Interviewer: The target is a PemK family protein from Bacillota.

Target sequence: MEESLNNAKKSLDKFYEKYCTTDDNKRKLLACDYLKWITIKTKIIYNEKDFRIPENIQIKRGMVFWINFGYNIDEELGGKHPGLVLRIGGKTAIVIPLSTQEPTQEQLKSGTYVEIMKVYNFKNVRRWVNVLNTIPISVQRFDFNSSIGNVKGTELDNINAGMKKSGLWKF

Starting binder sequence: SHWEERVRLYLEYYARHRNDPELREFLARLLLMAAARSSPEGRALLERVFSREELRALYERMKARSEDPESVEEAWRAFEALGSQ

Co-folded model of the target and the binder:
């Protein structure tokens, strides 16, 4: 065990050394976000047996949480982003990430993107989902200390329409 | 490819949720759509888990329930084309 720990520490030191000298500020920020995720992931694993959803929060379909998607998923799914809850099953939720990046005309033609017009308690900006980015995750990834919002049922209907068009099942 | 990595991720979730048939059906449908967008390697990953007969049956279920069956048919044709390479 101690050798494995030392190897992990050395790898993170090499990662830091590589990016602390870059003149690309975007890469520095991404490296910082990766290290923050390693800290969060380690804490999630360490606390797994003691994890409880806060007693004052009931996770429901249509709610929006800040979610730690990590870096084991592509760029659109990585990092900390808002996620819309489509279904809850104990400590696992089916969620869809919200993006502020407007889809290209080619992406819009794919038919898998749906615009979300309003997320209550979140910044009033344009947002989109890709129905193919729907994923099941542990609710341990939820940040219960950040903003918690919701969407109207019409937004869920629009997402369902996109899923039916793509041959996916609604929730 | 990005879609190939998605196929790997969804297969992991599929294996973890053996006792939730609705979720497994949703993941299987999502897997077919992702694999169709991926590569011959992504298709091969899917075929390690599902037989060709199971994938055909899945496609027929998706088409039957779709409000845009041409979109589902296009994905199936793309998936089939990956196996000719």
């Amino acid at each position: 065990m101690e050798e494995s720990l030392n190897n992990a520490k050395k790898s993170l030191d090499k990662f830091y050394e590589k990016y602390c000298t870059t003149d690309d500020n975007k890469r520095k920020l991404l490296a910082c976000d990766y290290l923050k995720w390693i800290t969060i992931k380690t804490k999630i694993i360490y606390n797994e047996k003691d994890f409880r959803i806060p007693e004052n929060i009931q996770i429901k379909r249509g709610m929006v949480f800040w979610i730690n998607f990590g870096y084991n998923i592509d760029e659109e799914l990585g990092g900390k982003h808002p996620g819309l809850v489509l279904r809850i099953g104990g400590k696992t939720a089916i969620v869809i990430p919200l993006s502020t990046q407007e889809p290209t005309q080619e992406q819009l033609k794919s038919g898998t993107y749906v615009e979300i017009m309003k997320v209550y308690n979140f910044k009033n900006v344009r947002r989109w989902v890709n129905v193919l980015n729907t994923i099941p995750i542990s609710v341990q990834r939820f940040d219960f200390n950040s903003s918690i919002g919701n969407v109207k049922g019409t937004e869920l209907d629009n997402i369902n329409a996109g899923m039916k068009k793509s041959g996916l099942w609604k929730f | 490819s990005h879609w190939e990595e998605r196929v790997r991720l969804y297969l992991e979730y599929y294996a973890r949720h053996r006792n939730d048939p609705e979720l497994r059906e949703f993941l299987a449908r999502l897997l077919l759509m992702a694999a169709a967008r991926s590569s011959p390697e992504g298709r091969a990953l899917l075929e390690r888990v599902f037989s060709r007969e199971e994938l055909r049956a899945l496609y027929e279920r998706m088409k039957a329930r779709s409000e845009d069956p041409e979109s589902v048919e296009e994905a199936w044709r793309a998936f089939e084309a990956l196996g000719s390479q």

Designer: Every structure and binding outcome here is a computational prediction, and none comes from an experiment.

Interviewer: Is R6W, in the binder's first helix, tolerated without loss of affinity?

Designer: No, predicted affinity falls. R6 hydrogen-bonds to the target's N133 and the backbone of L132, and with tryptophan the binder cannot be placed reliably. A rigid ring probably cannot reproduce the bonds made by arginine's flexible, polar tip.

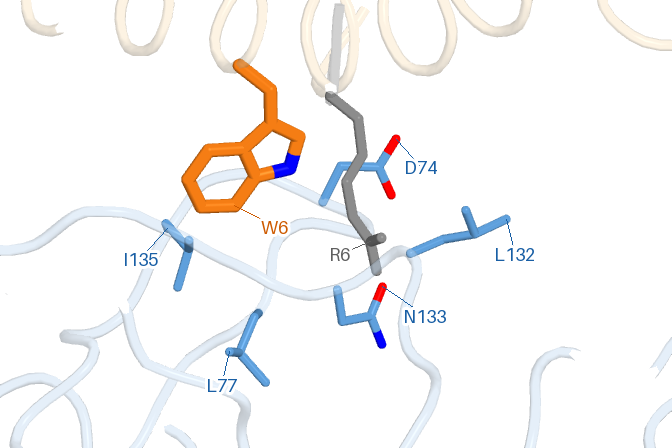
R6W beside target L132 and N133, with the old side chain gray, the new one orange and target residues blue. These views use one predicted model apiece and draw its polar contacts as dashes; the text goes by what most predictions agree on, which may be fewer bonds.

Interviewer: Would Y10F, one turn along, disrupt binding?

Designer: Yes, binding is predicted to suffer. Y10 lies against the target's I135 and hydrogen-bonds to the backbone of L132. Phenylalanine keeps the ring but lacks the hydroxyl, and the binding mode becomes uncertain, suggesting that a polar tip matters here.

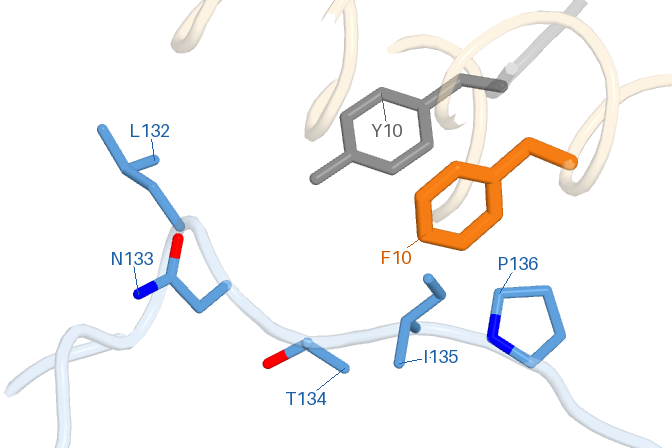
Y10F with target L132, T134 and I135.

Interviewer: Does pairing S66A, in a loop, with S71L, in the fifth helix, hurt or help?

Designer: It helps predicted binding, and this mutant becomes the running best. Both serines only graze the target. Now A66 rests against target S166 and L71 against K165. Binder D68 also gains a backbone hydrogen bond with K165, though M62 leaves target G167. The fit may be snugger, but neither swap can take sole credit.

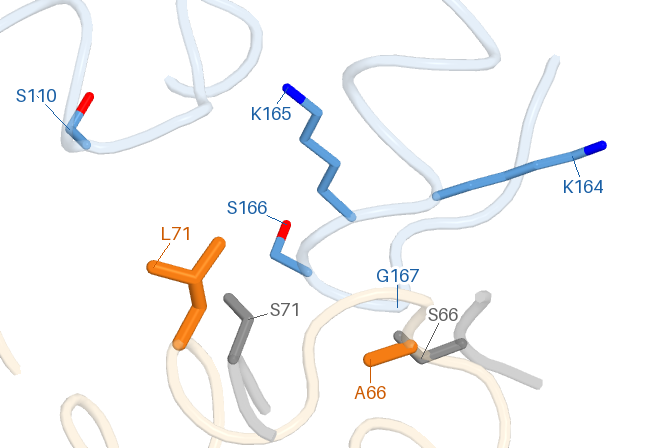
S66A and S71L with target K164, K165 and S166.

Interviewer: Does affinity survive L71R?

Designer: No, it is predicted to drop sharply. Leucine sits against the target's K165, whereas arginine leaves no dependable model of the complex. Placing a positive charge near the target's K165 and K109 plausibly causes repulsion.

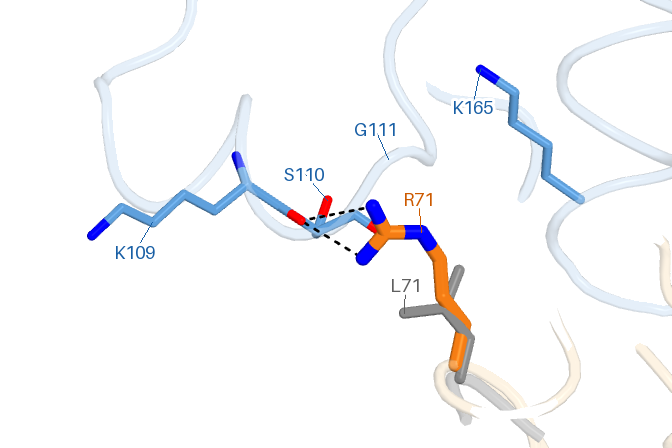
L71R with target K109, S110 and K165.

Interviewer: Would E25D, in the second helix, disturb binding?

Designer: No, modelled binding looks about the same, and the running best stays. The shorter aspartate no longer reaches the target's W169, and binder E22 loses it too, while F26 picks up target L168. The E25 contact seems dispensable.

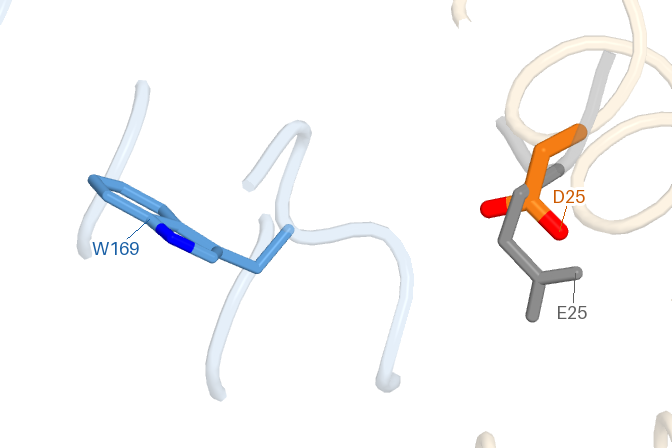
E25D with target W169.

Interviewer: Does R6S hurt or help?

Designer: It hurts, by prediction. Serine is probably too short for arginine's hydrogen bonds to target L132 and N133, and no trustworthy pose emerges. Taken with tryptophan, this suggests that the position needs both reach and a polar end.

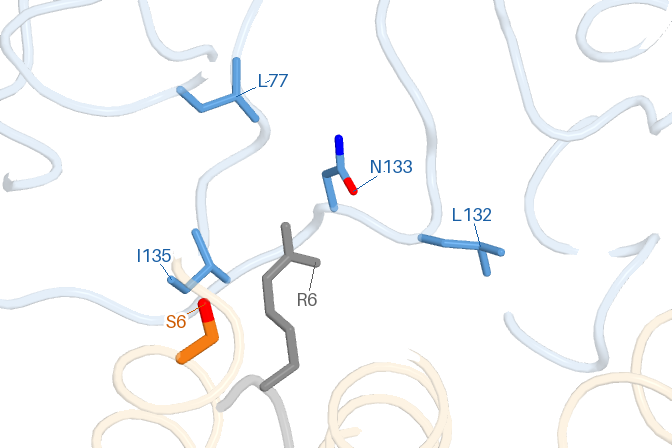
R6S with target L132, N133 and I135.

Interviewer: Are Y10K and the loop swap E67D tolerated together?

Designer: Yes, predicted affinity even improves, so both enter the running best. Y10 hydrogen-bonds to the backbone of target L132 and T134 and touches P136, while K10 only brushes L132 and T134. Unlike phenylalanine, though, lysine can still donate a hydrogen bond. D67 keeps the glutamate's backbone bond to target K164 and forms a salt bridge with it. Binder L23 also reaches target F171. The two swaps' contributions cannot be separated.

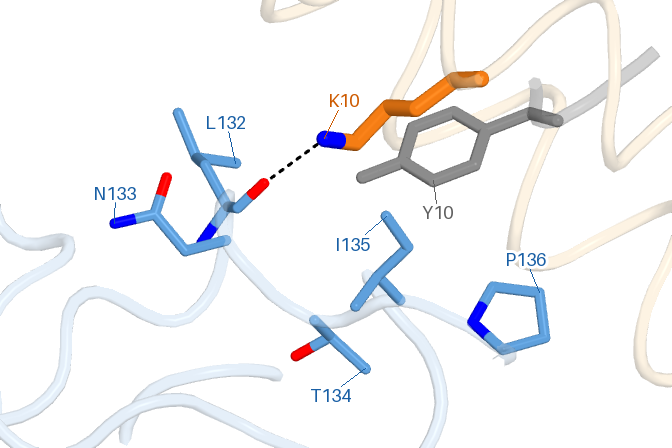
Y10K with target L132, T134 and P136.

Interviewer: Would R65E, in the fourth helix, disrupt binding?

Designer: No, it enhances computed binding and is carried forward. Arginine leans on the target's W169, while glutamate gives that up and merely skims K164 and G167. The contacts alone don't explain the gain, though a negative charge may suit the nearby target lysines.

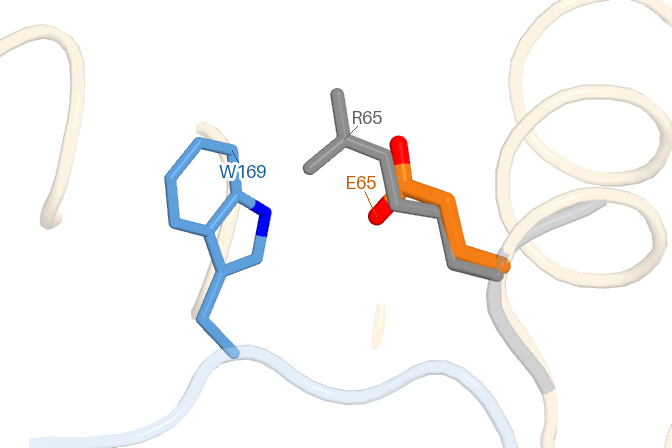
R65E with target W169.

Interviewer: Do Y13N, in the first helix, and A66V together hurt or help?

Designer: They hurt predicted binding. Y13 covers target T92 and P136, but the smaller asparagine keeps only P136. V66 loses alanine's contact with target S166, and neighbouring binder D67 lets go of K164. Branched valine may crowd the loop, although either swap could be responsible.

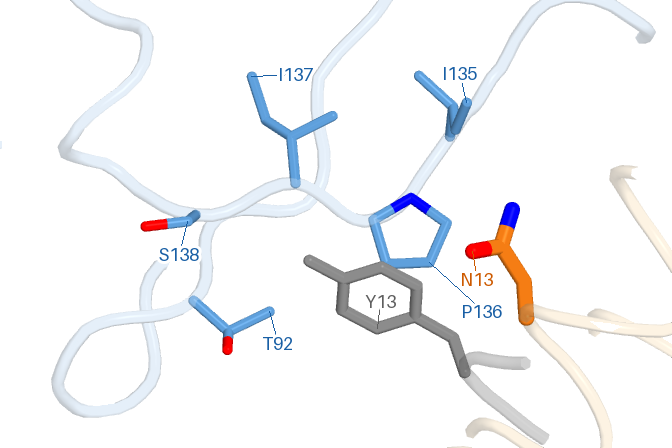
Y13N with target T92, I135 and P136.

Interviewer: Can the second helix take F26W and R37I without losing affinity?

Designer: No, the predicted loss is large. F26 nestles among target T134, M163, W169 and F171. Tryptophan trades M163 for I94 and adds a hydrogen bond to the W169 backbone. I37 hardly reaches target L132, which arginine lies against. Binder W3 also loses L132, and L23 loses I94. The larger ring may displace its neighbours, but this pair cannot settle which swap does the damage.

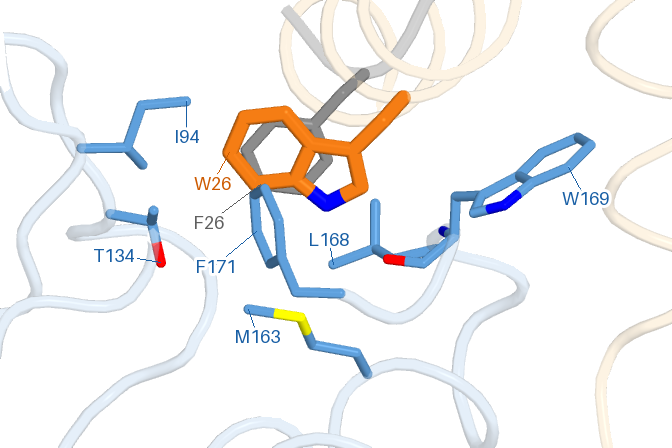
F26W with target I94, T134, M163, W169 and F171.

Interviewer: Would F26L disrupt binding?

Designer: No, predicted binding strengthens, making this the running best. Leucine keeps the target's W169 and F171 while giving up T134 and M163. Meanwhile, binder Y13 gains target I135 and L23 gains P136. A smaller hydrophobic side chain perhaps lets the surrounding residues settle closer.

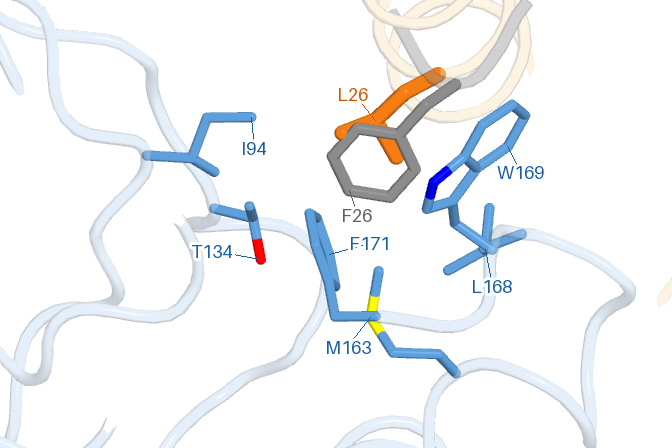
F26L with target T134, M163, W169 and F171.

Interviewer: Does D67Q hurt or help?

Designer: It hurts modelled binding badly. Both residues touch the target's K164 and share a backbone hydrogen bond with it, so the contacts don't account for the drop. Losing the negative charge beside that lysine is a possible cause, since both aspartate and the original glutamate supply one.

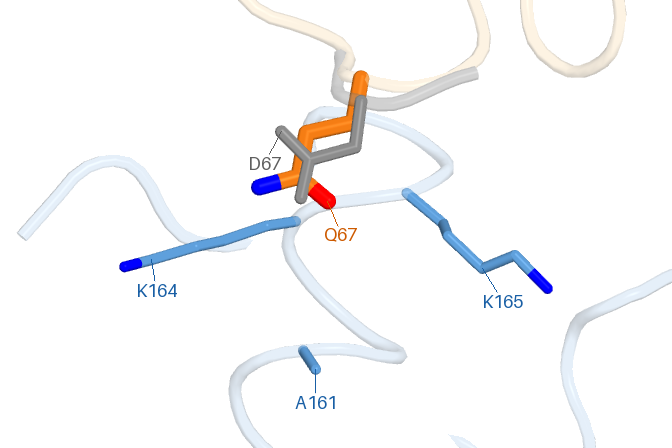
D67Q with target K164 and K165.

Interviewer: Is R37K tolerated?

Designer: No, predicted affinity declines. Lysine keeps the charge but scarcely meets the target's L132, and binder R6 loses a salt bridge with target D74. Isoleucine also makes little contact here, so arginine's length and flat tip may be what count.

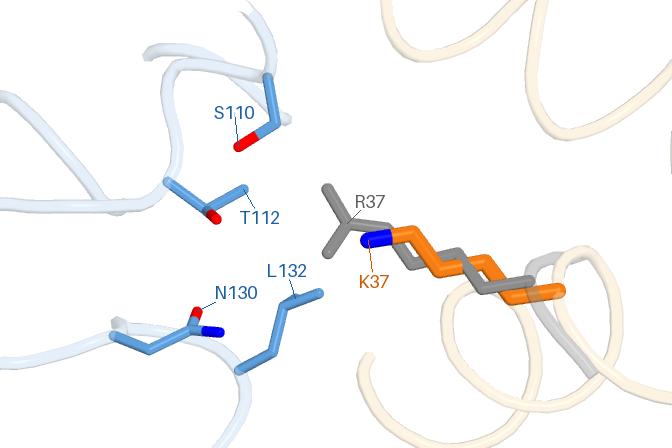
R37K with target N130 and L132.

Interviewer: Would L71T disrupt binding?

Designer: Yes, binding is expected to weaken. In the running best, leucine lightly touches target K109, S110, G111, K165 and S166. Threonine grazes only the serines, although binder D68 gains contact with K165. Leucine's longer nonpolar side chain probably covers this patch better.

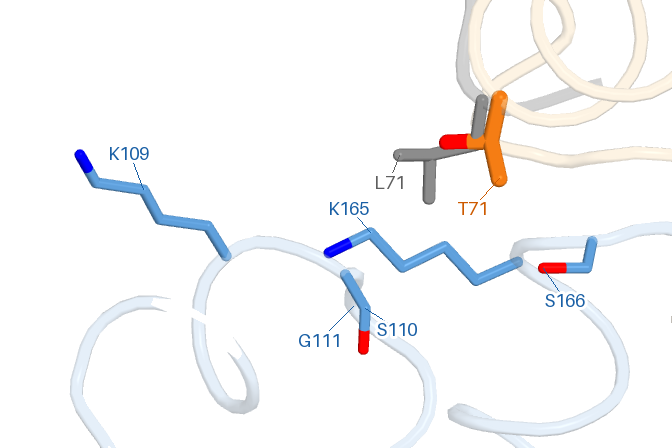
L71T with target K109, S110, K165 and S166.

Interviewer: Does combining R29F, in the second helix, with L71N hurt or help?

Designer: It hurts predicted binding severely, and the binder's placement becomes unreliable. R29 hydrogen-bonds to the backbone of target G167 and lies along L168, and phenylalanine's side chain cannot make that bond. Asparagine replaces the leucine near target K165 with something shorter and polar. Either change, or both, could explain it.

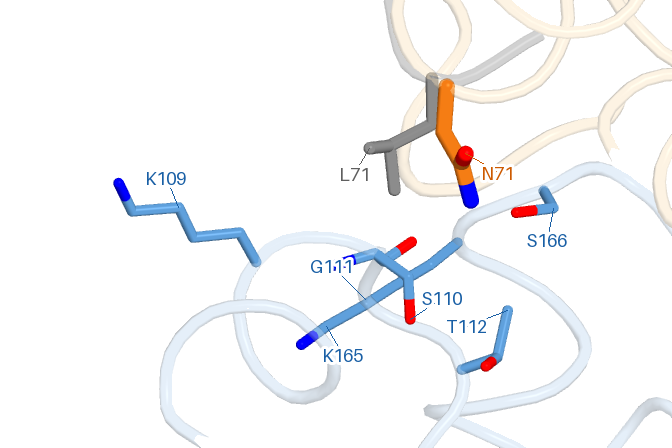
L71N, with the mutant laid onto the earlier design's pose, near target K109, S110, K165 and S166.

Interviewer: Which design is best overall?

Designer: The F26L mutant, which carries Y10K, F26L, R65E, S66A, E67D and S71L. It is predicted to bind far better than the start, with a confidently modelled interface.

Final binder sequence: SHWEERVRLKLEYYARHRNDPELRELLARLLLMAAARSSPEGRALLERVFSREELRALYERMKAEADDPELVEEAWRAFEALGSQ

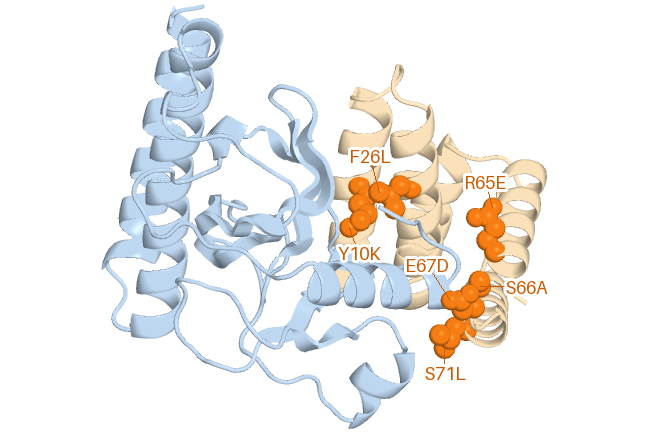
The whole final complex, with the target pale blue, the binder pale orange and side chains that differ from the start as orange spheres.

Interviewer: What does this target want from a binder?

Designer: The predictions favor nonpolar cover of the target's stretch from L132 to P136, with well-placed polar tips. Binder W3, L30, M33 and R37 surround target L132, while Y13, L23 and L27 meet P136. Arginine is preferred at 37, and also at 6, where it bonds to target D74 and N133. Position 10 seems to need a hydrogen-bond donor, and in the final model K10 bonds to the L132 backbone.

Against target W169 and F171, they favor leucine over phenylalanine at binder position 26, with R29 bonding to the target's G167 backbone nearby. Around target K164 and K165, they favor acidic side chains at 65 and 67 and leucine at 71. Alanine fits at 66, although it is never tested alone.

The swaps to avoid, by these predictions, are tryptophan or serine at 6, phenylalanine at 10, lysine at 37, glutamine at 67, and arginine or threonine at 71. Extra contacts are no guarantee, since both F26L and R65E give some up and still improve predicted binding.